Interviewer: What are the two sequences, starting with the target?

Designer: The target is a pyridoxamine 5'-phosphate oxidase family protein from a Gemmatimonadota bacterium: MPAAKGSVGGTTWQETAPPKDGPQMERIWAARTGDVTFRELSRDEIEAMLLRNRVGRLAFSLHDRVDMQPLHYIYERGWLYGRTSEGDKITALKHNQWVAFEVDEVTDLFDWRSIVIHGSFWIMHPLGSPRAGELWTKAAELVSKIVPGALTDTDPVAFRQTIFRIAVSDVRGREAKMKPVQRNDS
The binder is a 69-residue minibinder, and its starting sequence is: NDWLEDYMEEAEELAEEADDLEEIVDAINFIQFVLRVAKNSEDPEAYAEKIRGLRKALKALKKKAKEMS

In silico complex, binder last:
Amino acid sequence: MPAAKGSVGGTTWQETAPPKDGPQMERIWAARTGDVTFRELSRDEIEAMLLRNRVGRLAFSLHDRVDMQPLHYIYERGWLYGRTSEGDKITALKHNQWVAFEVDEVTDLFDWRSIVIHGSFWIMHPLGSPRAGELWTKAAELVSKIVPGALTDTDPVAFRQTIFRIAVSDVRGREAKMKPVQRNDS
Amino acid sequence: NDWLEDYMEEAEELAEEADDLEEIVDAINFIQFVLRVAKNSEDPEAYAEKIRGLRKALKALKKKAKEMS
């Protein structure tokens, strides 16, 4: 890995990484660049963020490998709904249903929020009990709303897509924010 | 928090309606997931009666699955 080129004195135009000389140098670095705050999101902030977003990243185990896939989703009352193509990875997810799911909002290097969900992946079946049919119908309606204006004749809803949902075991959210620089006019 | 009760109700219904082996295995797995969430909740004692019911259903489903396999 290339080392960051840090220098005190002579060659100051290149990189400005903080030196690793200890806590005092870290304080000097922070004073030069402004302070970044990190905090945990509240439950309400997490739910609001889940409700307003439609894209996340699913992490799952595929045999002895970890894979990650961007997916469209819609959140409702502890469930993340989506659709995906039928295939071998759907079969693998039935054998290991534990997943992580990440949603973020990134405006700038120190202006972002990120939610990580750990949960369980479930394929929804339209056939079976009347209850299963009702749940599937509600999920299909939710999923149809994921992509605004995407309900066209070319939408592949009829192409054997599988509706799934993810139950949430736990969720944590974090925010990074740059503190405002205090104006000093006096 | 309110969605934990929704999960529990859905687990109870899934347990009642599961017929074939695949449905029974799904019900077993979902009940186990819901019980784990409930144990790790802020107030597990608020759900003690539902937890007991789900554990009883889980035991019955496991027995049924063994008889069918």

Interviewer: Where does the binder sit?

Designer: On a strand surface rich in tryptophan: the target's W79, W98 and W122, with G78, A167 and V168 nearby. Charged residues, R77, R131 and R165, surround it. The binder's loop residue W3 and its first two helices cover this site. Structures and outcomes alike are computed: each verdict is a modelled shift in binding, not one observed at the bench. The best design so far is the parent sequence.

Interviewer: Explain what the first step does: D to N at position 6, Y to V at 7, D to A at 26 and F to L at 33.

Designer: In the parent sequence, D6 forms a salt bridge with the target's R77. Y7 hydrogen-bonds to the backbone of G78 and V168 and packs against W79 and A167. D26 only grazes W122 and H125, while F33 covers W98, G119, S120, A167 and S169. The swaps are predicted to impair binding severely, so the parent sequence stays. The model finds no trustworthy placement, so there are no new contacts to read. One likely factor is that valine has neither tyrosine's ring nor its hydroxyl, but the four swaps can't be separated.

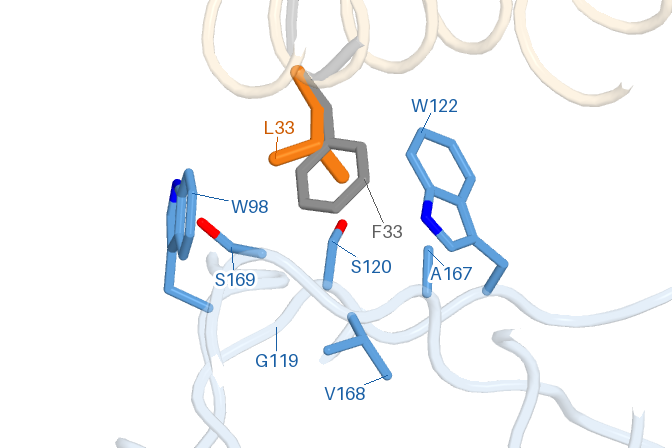
F to L at position 33, old side chain gray and new one orange, laid onto the earlier pose beside the target's W98, G119, S120, W122, A167, V168 and S169 in blue. These views use one predicted model apiece and draw its polar contacts as dashes; the text follows the consensus of the predictions, so the two can differ.

Interviewer: Next come D to P at position 2, W to Y at 3 and E to S at 17. Does this impair binding?

Designer: D2 hardly meets R77, W3 packs on R77, G78 and V168, and E17 hydrogen-bonds to S129. No; predicted binding is left about as it was, and the parent sequence stays. P2 now packs on the target's R43. Y3 keeps R77 and G78 and adds hydrogen bonds to E47 and Y75, while S17 has only slight contact with S129 and R131. Gains at one end probably offset losses at the other.

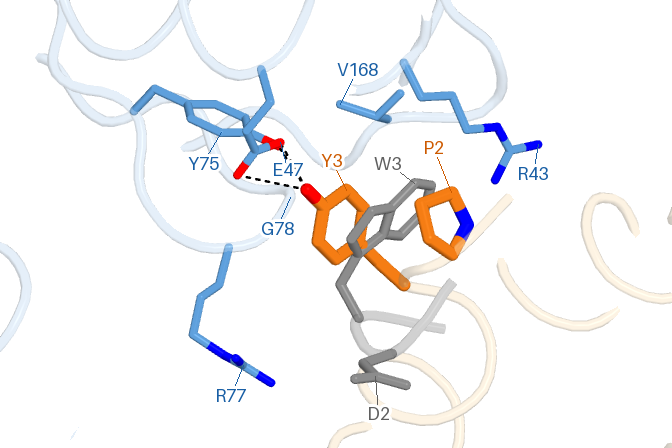
W to Y at position 3 and D to P at position 2, near the target's R43, E47, Y75, R77, G78 and V168.

Interviewer: Is the interaction likely to be reinforced by Y to R at position 7, E to K at 13 and F to Y at 33?

Designer: Y7 and F33 hold the tryptophan-lined surface, and E13 packs on the target's R131 and forms a salt bridge with it. No, the prediction is that binding is badly undermined, and the parent sequence stays. No dependable pose emerges. K13 would put a positive charge where a negative one paired with R131, which probably hurts, though its share is unknown.

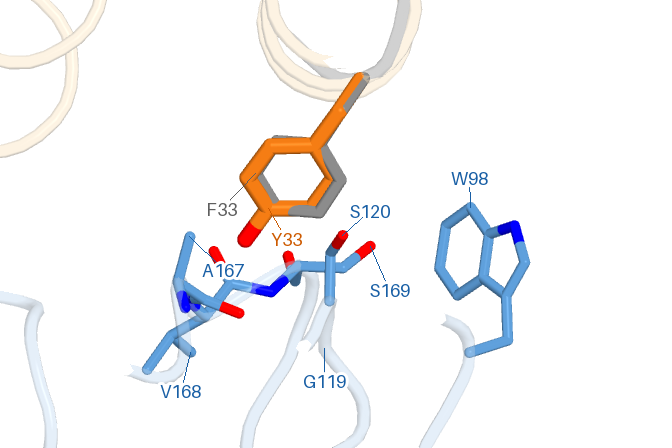
F to Y at position 33, laid onto the earlier pose, with the target's W98, G119, S120, A167, V168 and S169.

Interviewer: What do N to F at position 29, F to T at 30 and F to L at 33 do together?

Designer: N29 packs on the target's W122, F30 on W79 and W122, and F33 on W98 and its neighbors. Together the swaps are expected to impair binding heavily; the parent sequence stays. Again the model can't place the binder reliably. Threonine is smaller than phenylalanine and has no ring to offer two tryptophans, a plausible part of the loss.

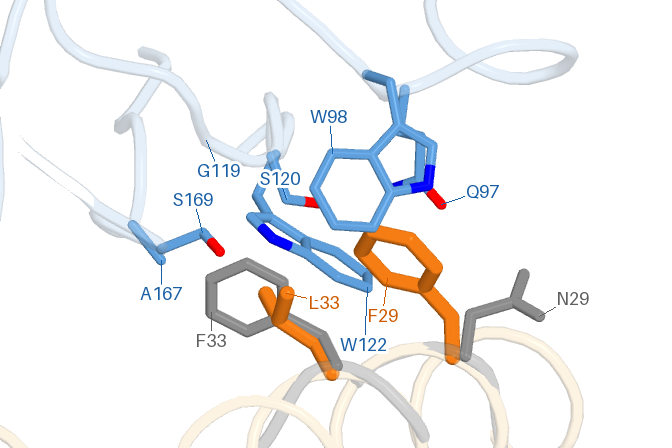
F to L at position 33 and N to F at position 29, laid onto the earlier pose, with the target's Q97, W98, G119, S120, W122, A167 and S169.

Interviewer: The next step has E to S at position 17, N to K at 29 and R to Y at 36. Does it impair binding?

Designer: E17 hydrogen-bonds to S129, N29 packs on W122 and R36 packs on W98. No, binding is predicted to improve, so all three swaps carry forward into a new parent sequence. K29 and Y36 keep their tryptophan partners, while S17 has only light contact with S129 and R131. Tyrosine's aromatic ring may suit W98 better than arginine's charge, but no single swap is isolated.

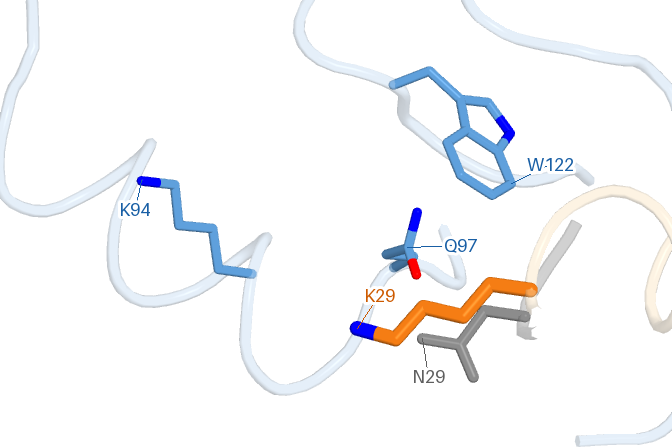
N to K at position 29, near the target's K94, Q97 and W122.

Interviewer: Is binding likely to be reinforced by N to E at position 1, Y to W at 7 and F to N at 33?

Designer: N1 only skims S169, Y7 has its hydrogen bonds and its packing on G78, W79 and A167, and F33 lies against W98. No, binding is likely undermined, and by a wide margin in the model. The parent sequence stays. The new contacts can't be trusted. Asparagine's polar amide is probably a poor stand-in for phenylalanine's ring at position 33.

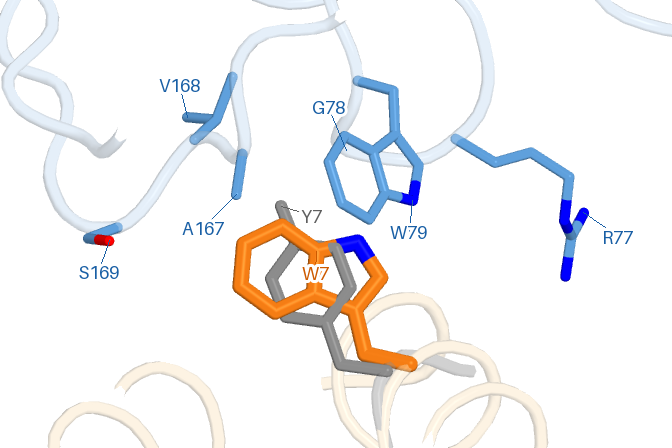
Y to W at position 7, near the target's R77, G78, W79, A167, V168 and S169.

Interviewer: Explain the effect of E to A at position 10, E to D at 13, S to D at 17 and K to V at 29.

Designer: E10 packs on L135 and forms a salt bridge with R165, E13 pairs with R131, S17 lightly meets S129 and R131, and K29 packs on W122. The combination is predicted to impair binding greatly, and the parent sequence stays. No confident arrangement comes out. Alanine at 10 has no charge to offer an arginine, which may contribute.

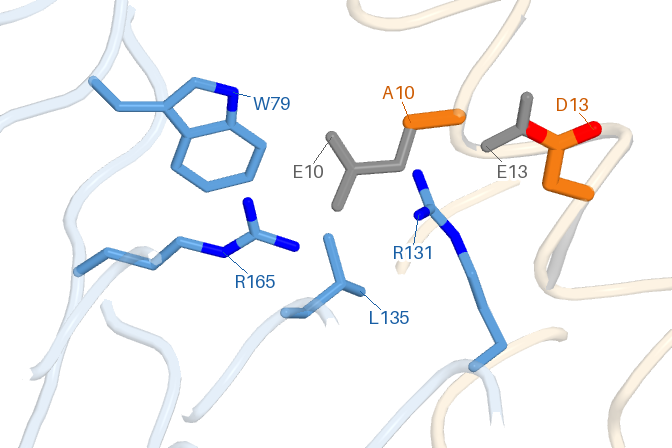
E to A at position 10 and E to D at position 13, laid onto the earlier pose, with the target's W79, R131, L135 and R165.

Interviewer: Does the set Y to M at position 7, E to W at 10, E to Q at 22 and K to M at 29 impair binding?

Designer: Y7 and E10 keep the contacts just described, E22 hydrogen-bonds to the target's H125, and K29 packs on W122. Yes, predicted binding is strongly impaired, and the parent sequence stays. The pose is too uncertain to read. Methionine lacks the hydroxyl and ring of Y7, and tryptophan lacks the charge of E10; either could matter.

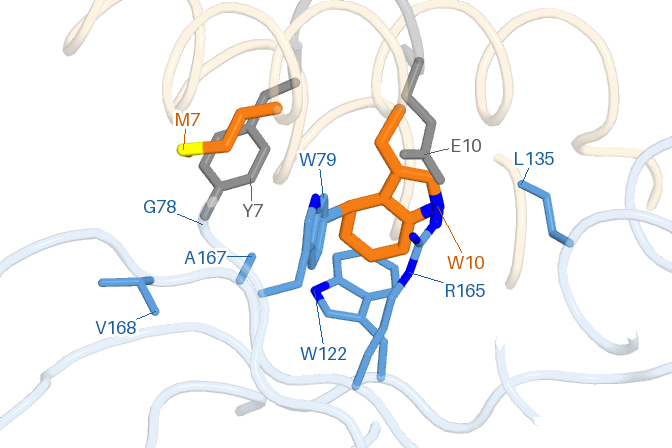
E to W at position 10 and Y to M at position 7, near the target's G78, W79, W122, L135, R165, A167 and V168.

Interviewer: Now D to P at position 2 and W to Y at 3 return, with D to E at 19 and I to V at 24. Is the interaction likely reinforced?

Designer: In this parent sequence D2 forms a salt bridge with R43 and W3 packs on G78 and V168, while D19 and I24 have no steady contact. Yes, likely reinforced, by the prediction, and all four swaps carry forward. P2 now just brushes R43. Y3 hydrogen-bonds to E47 and packs on R77 and G78, E19 packs on S129, and V24 still touches nothing steadily. Tyrosine's hydroxyl probably suits polar E47, though the gain belongs to the set.

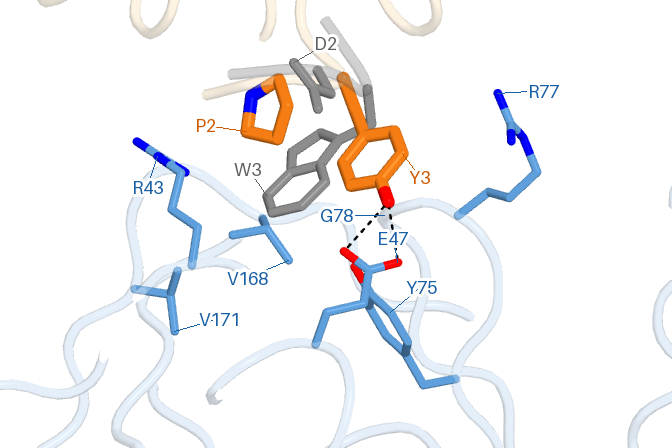
W to Y at position 3 and D to P at position 2, near the target's R43, E47, Y75, R77, G78, V168 and V171.

Interviewer: What happens with P to D at position 2, Y to W at 3 and E to D at 23?

Designer: P2 and Y3 have the contacts just named. E23 packs on the target's G128 and S129 and hydrogen-bonds to S129, including its backbone. The swaps are predicted to impair binding plainly, so the parent sequence stays. W3 keeps R77 and G78 but loses E47, D2 merely grazes R77, and D23 has no steady contact. Aspartate is shorter than glutamate, which probably explains the lost contacts at 23.

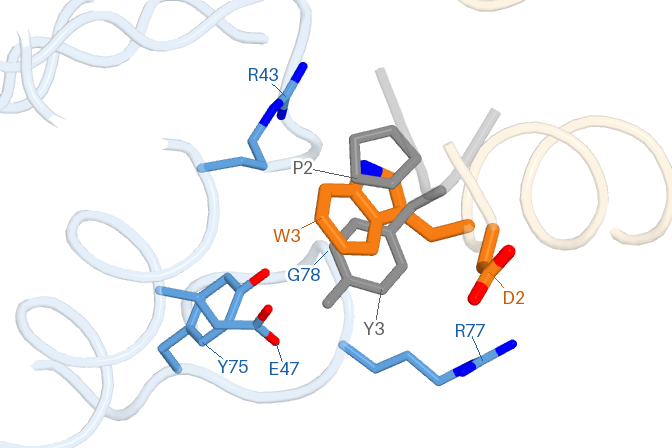
Y to W at position 3 and P to D at position 2, near the target's R43, E47, Y75, R77 and G78.

Interviewer: Does E to D at position 10, L to N at 14 and E to Q at 22 impair binding?

Designer: E10 pairs with R165, L14 scarcely meets R131 and L135, and E22 packs on and hydrogen-bonds to H125. No, binding is predicted to improve, and all three swaps carry forward. D10 now forms its salt bridge with R131, N14 hydrogen-bonds to that same arginine, and Q22 keeps only its packing on H125. Polar N14 probably suits R131 better than leucine does, but the swaps arrive together.

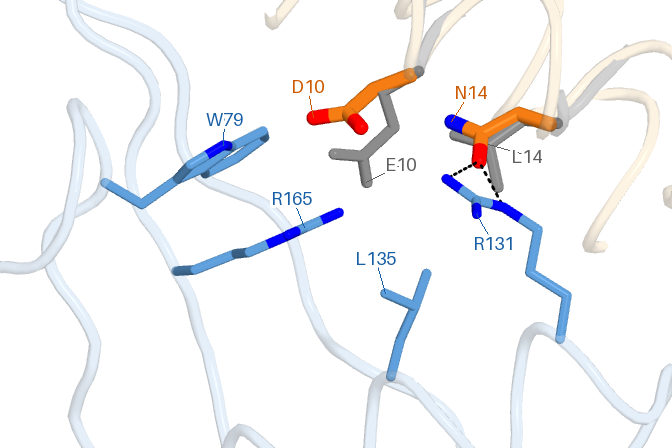
E to D at position 10 and L to N at position 14, near the target's W79, R131, L135 and R165.

Interviewer: Is binding likely to be reinforced by D to R at position 6, E to A at 13, E to A at 23 and F to Q at 33?

Designer: D6 pairs with R77, E13 with R131, E23 holds G128 and S129, and F33 covers W98, G119, S120, A167 and S169. No, likely undermined, and the predicted drop is large. The parent sequence stays. R6 sits close to R77 with the same charge, A13 only packs on R131, A23 keeps just G128, and Q33 touches only W98 and W122. Lost charge pairing and lost apolar cover probably both count.

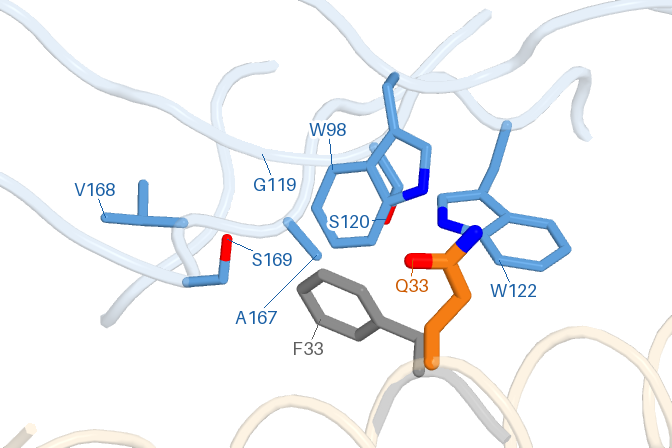
F to Q at position 33, near the target's W98, G119, S120, W122, A167, V168 and S169.

Interviewer: Explain what Y to V at position 3, D to V at 20 and K to Y at 29 do.

Designer: Y3 hydrogen-bonds to E47 and packs on it, R77 and G78; D20 just reaches G128; K29 packs on W122. The swaps are expected to impair binding severely, and the parent sequence stays. No reliable pose remains. Valine can't hydrogen-bond to E47 through its side chain, a likely cost, but the three effects are tangled.

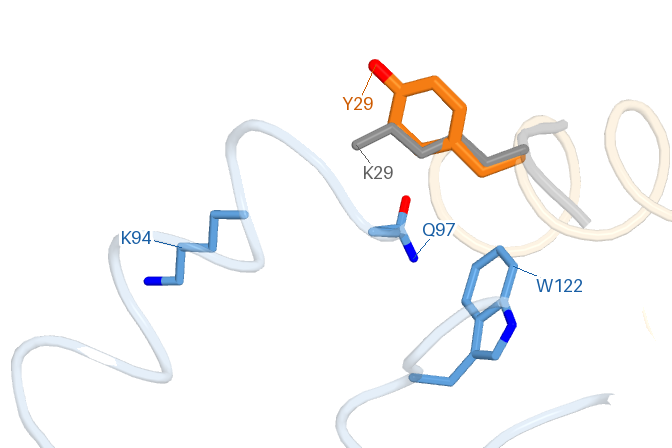
K to Y at position 29, laid onto the earlier pose, with the target's K94, Q97 and W122.

Interviewer: Does Y to H at position 3, S to D at 17, E to S at 23 and F to S at 30 impair binding?

Designer: Y3 and E23 hold the contacts already described, S17 packs on R131, and F30 packs on W79 and W122. Yes, the model has binding heavily impaired, and the parent sequence stays. H3 loses E47 but hydrogen-bonds to the backbone of R77, D17 moves to S129, S23 has no steady contact, and S30 keeps only W122. Small, polar serine is probably a weak replacement for phenylalanine between tryptophans.

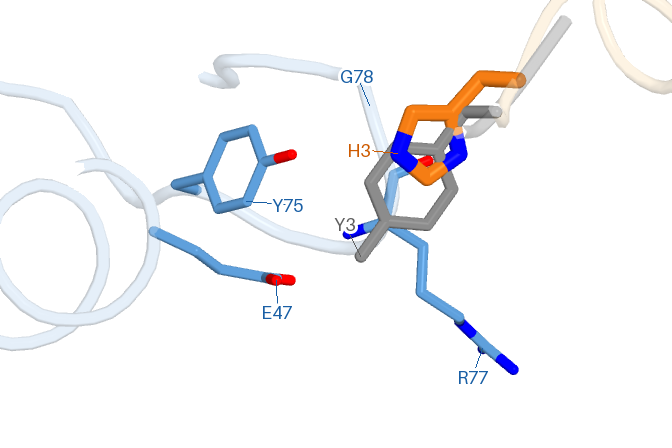
Y to H at position 3, near the target's E47, Y75, R77 and G78.

Interviewer: Is the interaction likely reinforced by N to F at position 1, N to D at 14, E to P at 42 and P to K at 44?

Designer: N1 hydrogen-bonds to the backbone of V168, N14 hydrogen-bonds to R131, and positions 42 and 44 touch nothing steadily. No, predicted binding is likely left about as is, and the parent sequence stays. F1 packs on Y75, V168 and V171 instead, D14 forms a salt bridge with R131, and P42 and K44 remain without contact. Position 1 probably trades polar contact for apolar packing at little net effect.

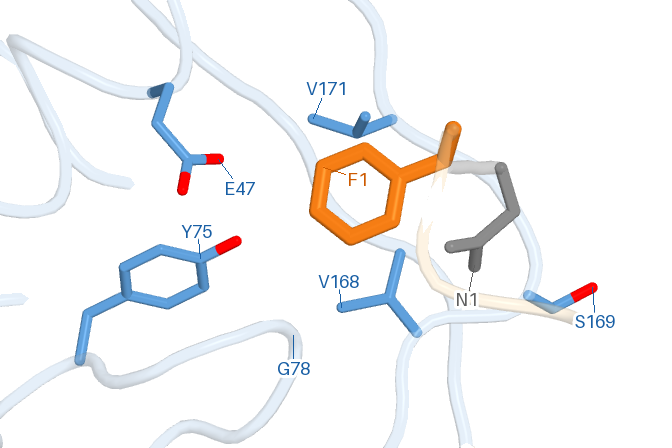
N to F at position 1, near the target's E47, Y75, G78, V168, S169 and V171.

Interviewer: And Y to L at position 7, Q to L at 22, K to T at 29 and Y to L at 36?

Designer: Y7 has its hydrogen bonds and packing, Q22 packs on H125, K29 on W122 and Y36 on W98. The set is predicted to impair binding greatly, so the parent sequence stays. L7 keeps only W79, L22 barely reaches H125, and T29 and L36 keep their tryptophans. Leucine can't replace tyrosine's side-chain hydrogen bonds, probably part of the loss.

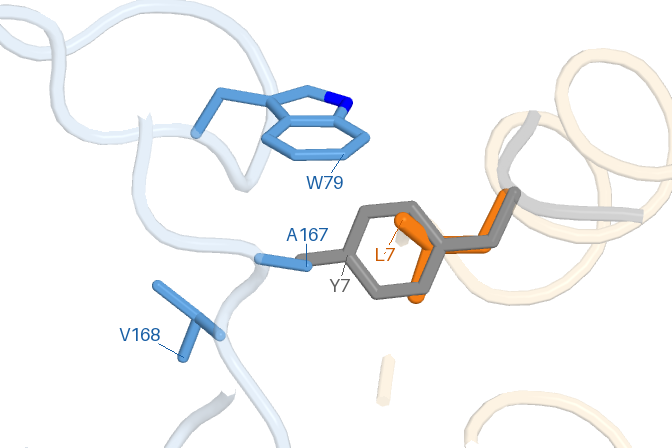
Y to L at position 7, with the old binder laid onto the new pose, near the target's W79, A167 and V168.

Interviewer: Which sequence is the overall best?

Designer: The parent sequence that has stood since D10, N14 and Q22 came in. It is predicted to be far better than the start: NPYLEDYMEDAEENAESAEDLQEVVDAIKFIQFVLYVAKNSEDPEAYAEKIRGLRKALKALKKKAKEMS

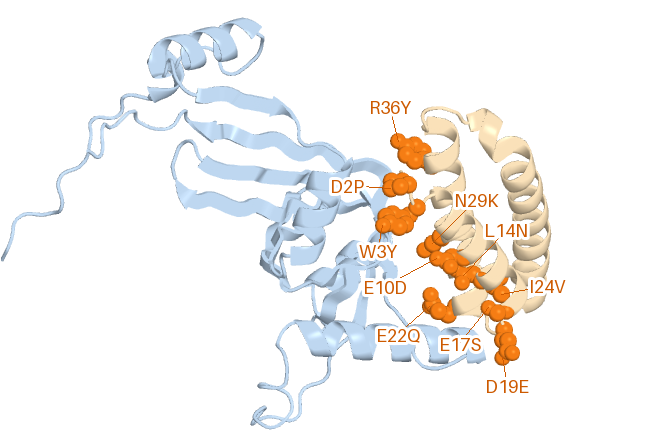
The whole final complex, target pale blue and binder pale orange, with side chains that differ from the start as orange spheres.

Interviewer: So what does this target want from a binder?

Designer: The predictions favor aromatic side chains over its tryptophan surface. F33 and F30 cover W98, W79 and W122, and every set that replaces either one falls far behind. Y7 fares the same way: valine, arginine, tryptophan, methionine and leucine all appear in heavily losing sets. Tyrosine at 36 sits in a winning set and leucine in a losing one.

Around that surface, the predictions favor matched charge: acids at 6, 10 and 13 facing R77 and R131, with asparagine or aspartate at 14. Glutamate at 23 holds the S129 loop, and shorter side chains there lose most of that contact. Tyrosine at 3 reaches E47, and lysine at 29 is the only newcomer there in a winning set.

What to avoid is positive charge facing those arginines, and small or polar side chains in place of F30 and F33. The doubt is that every step changes several residues at once, so these are patterns across sets, not proven effects of single swaps.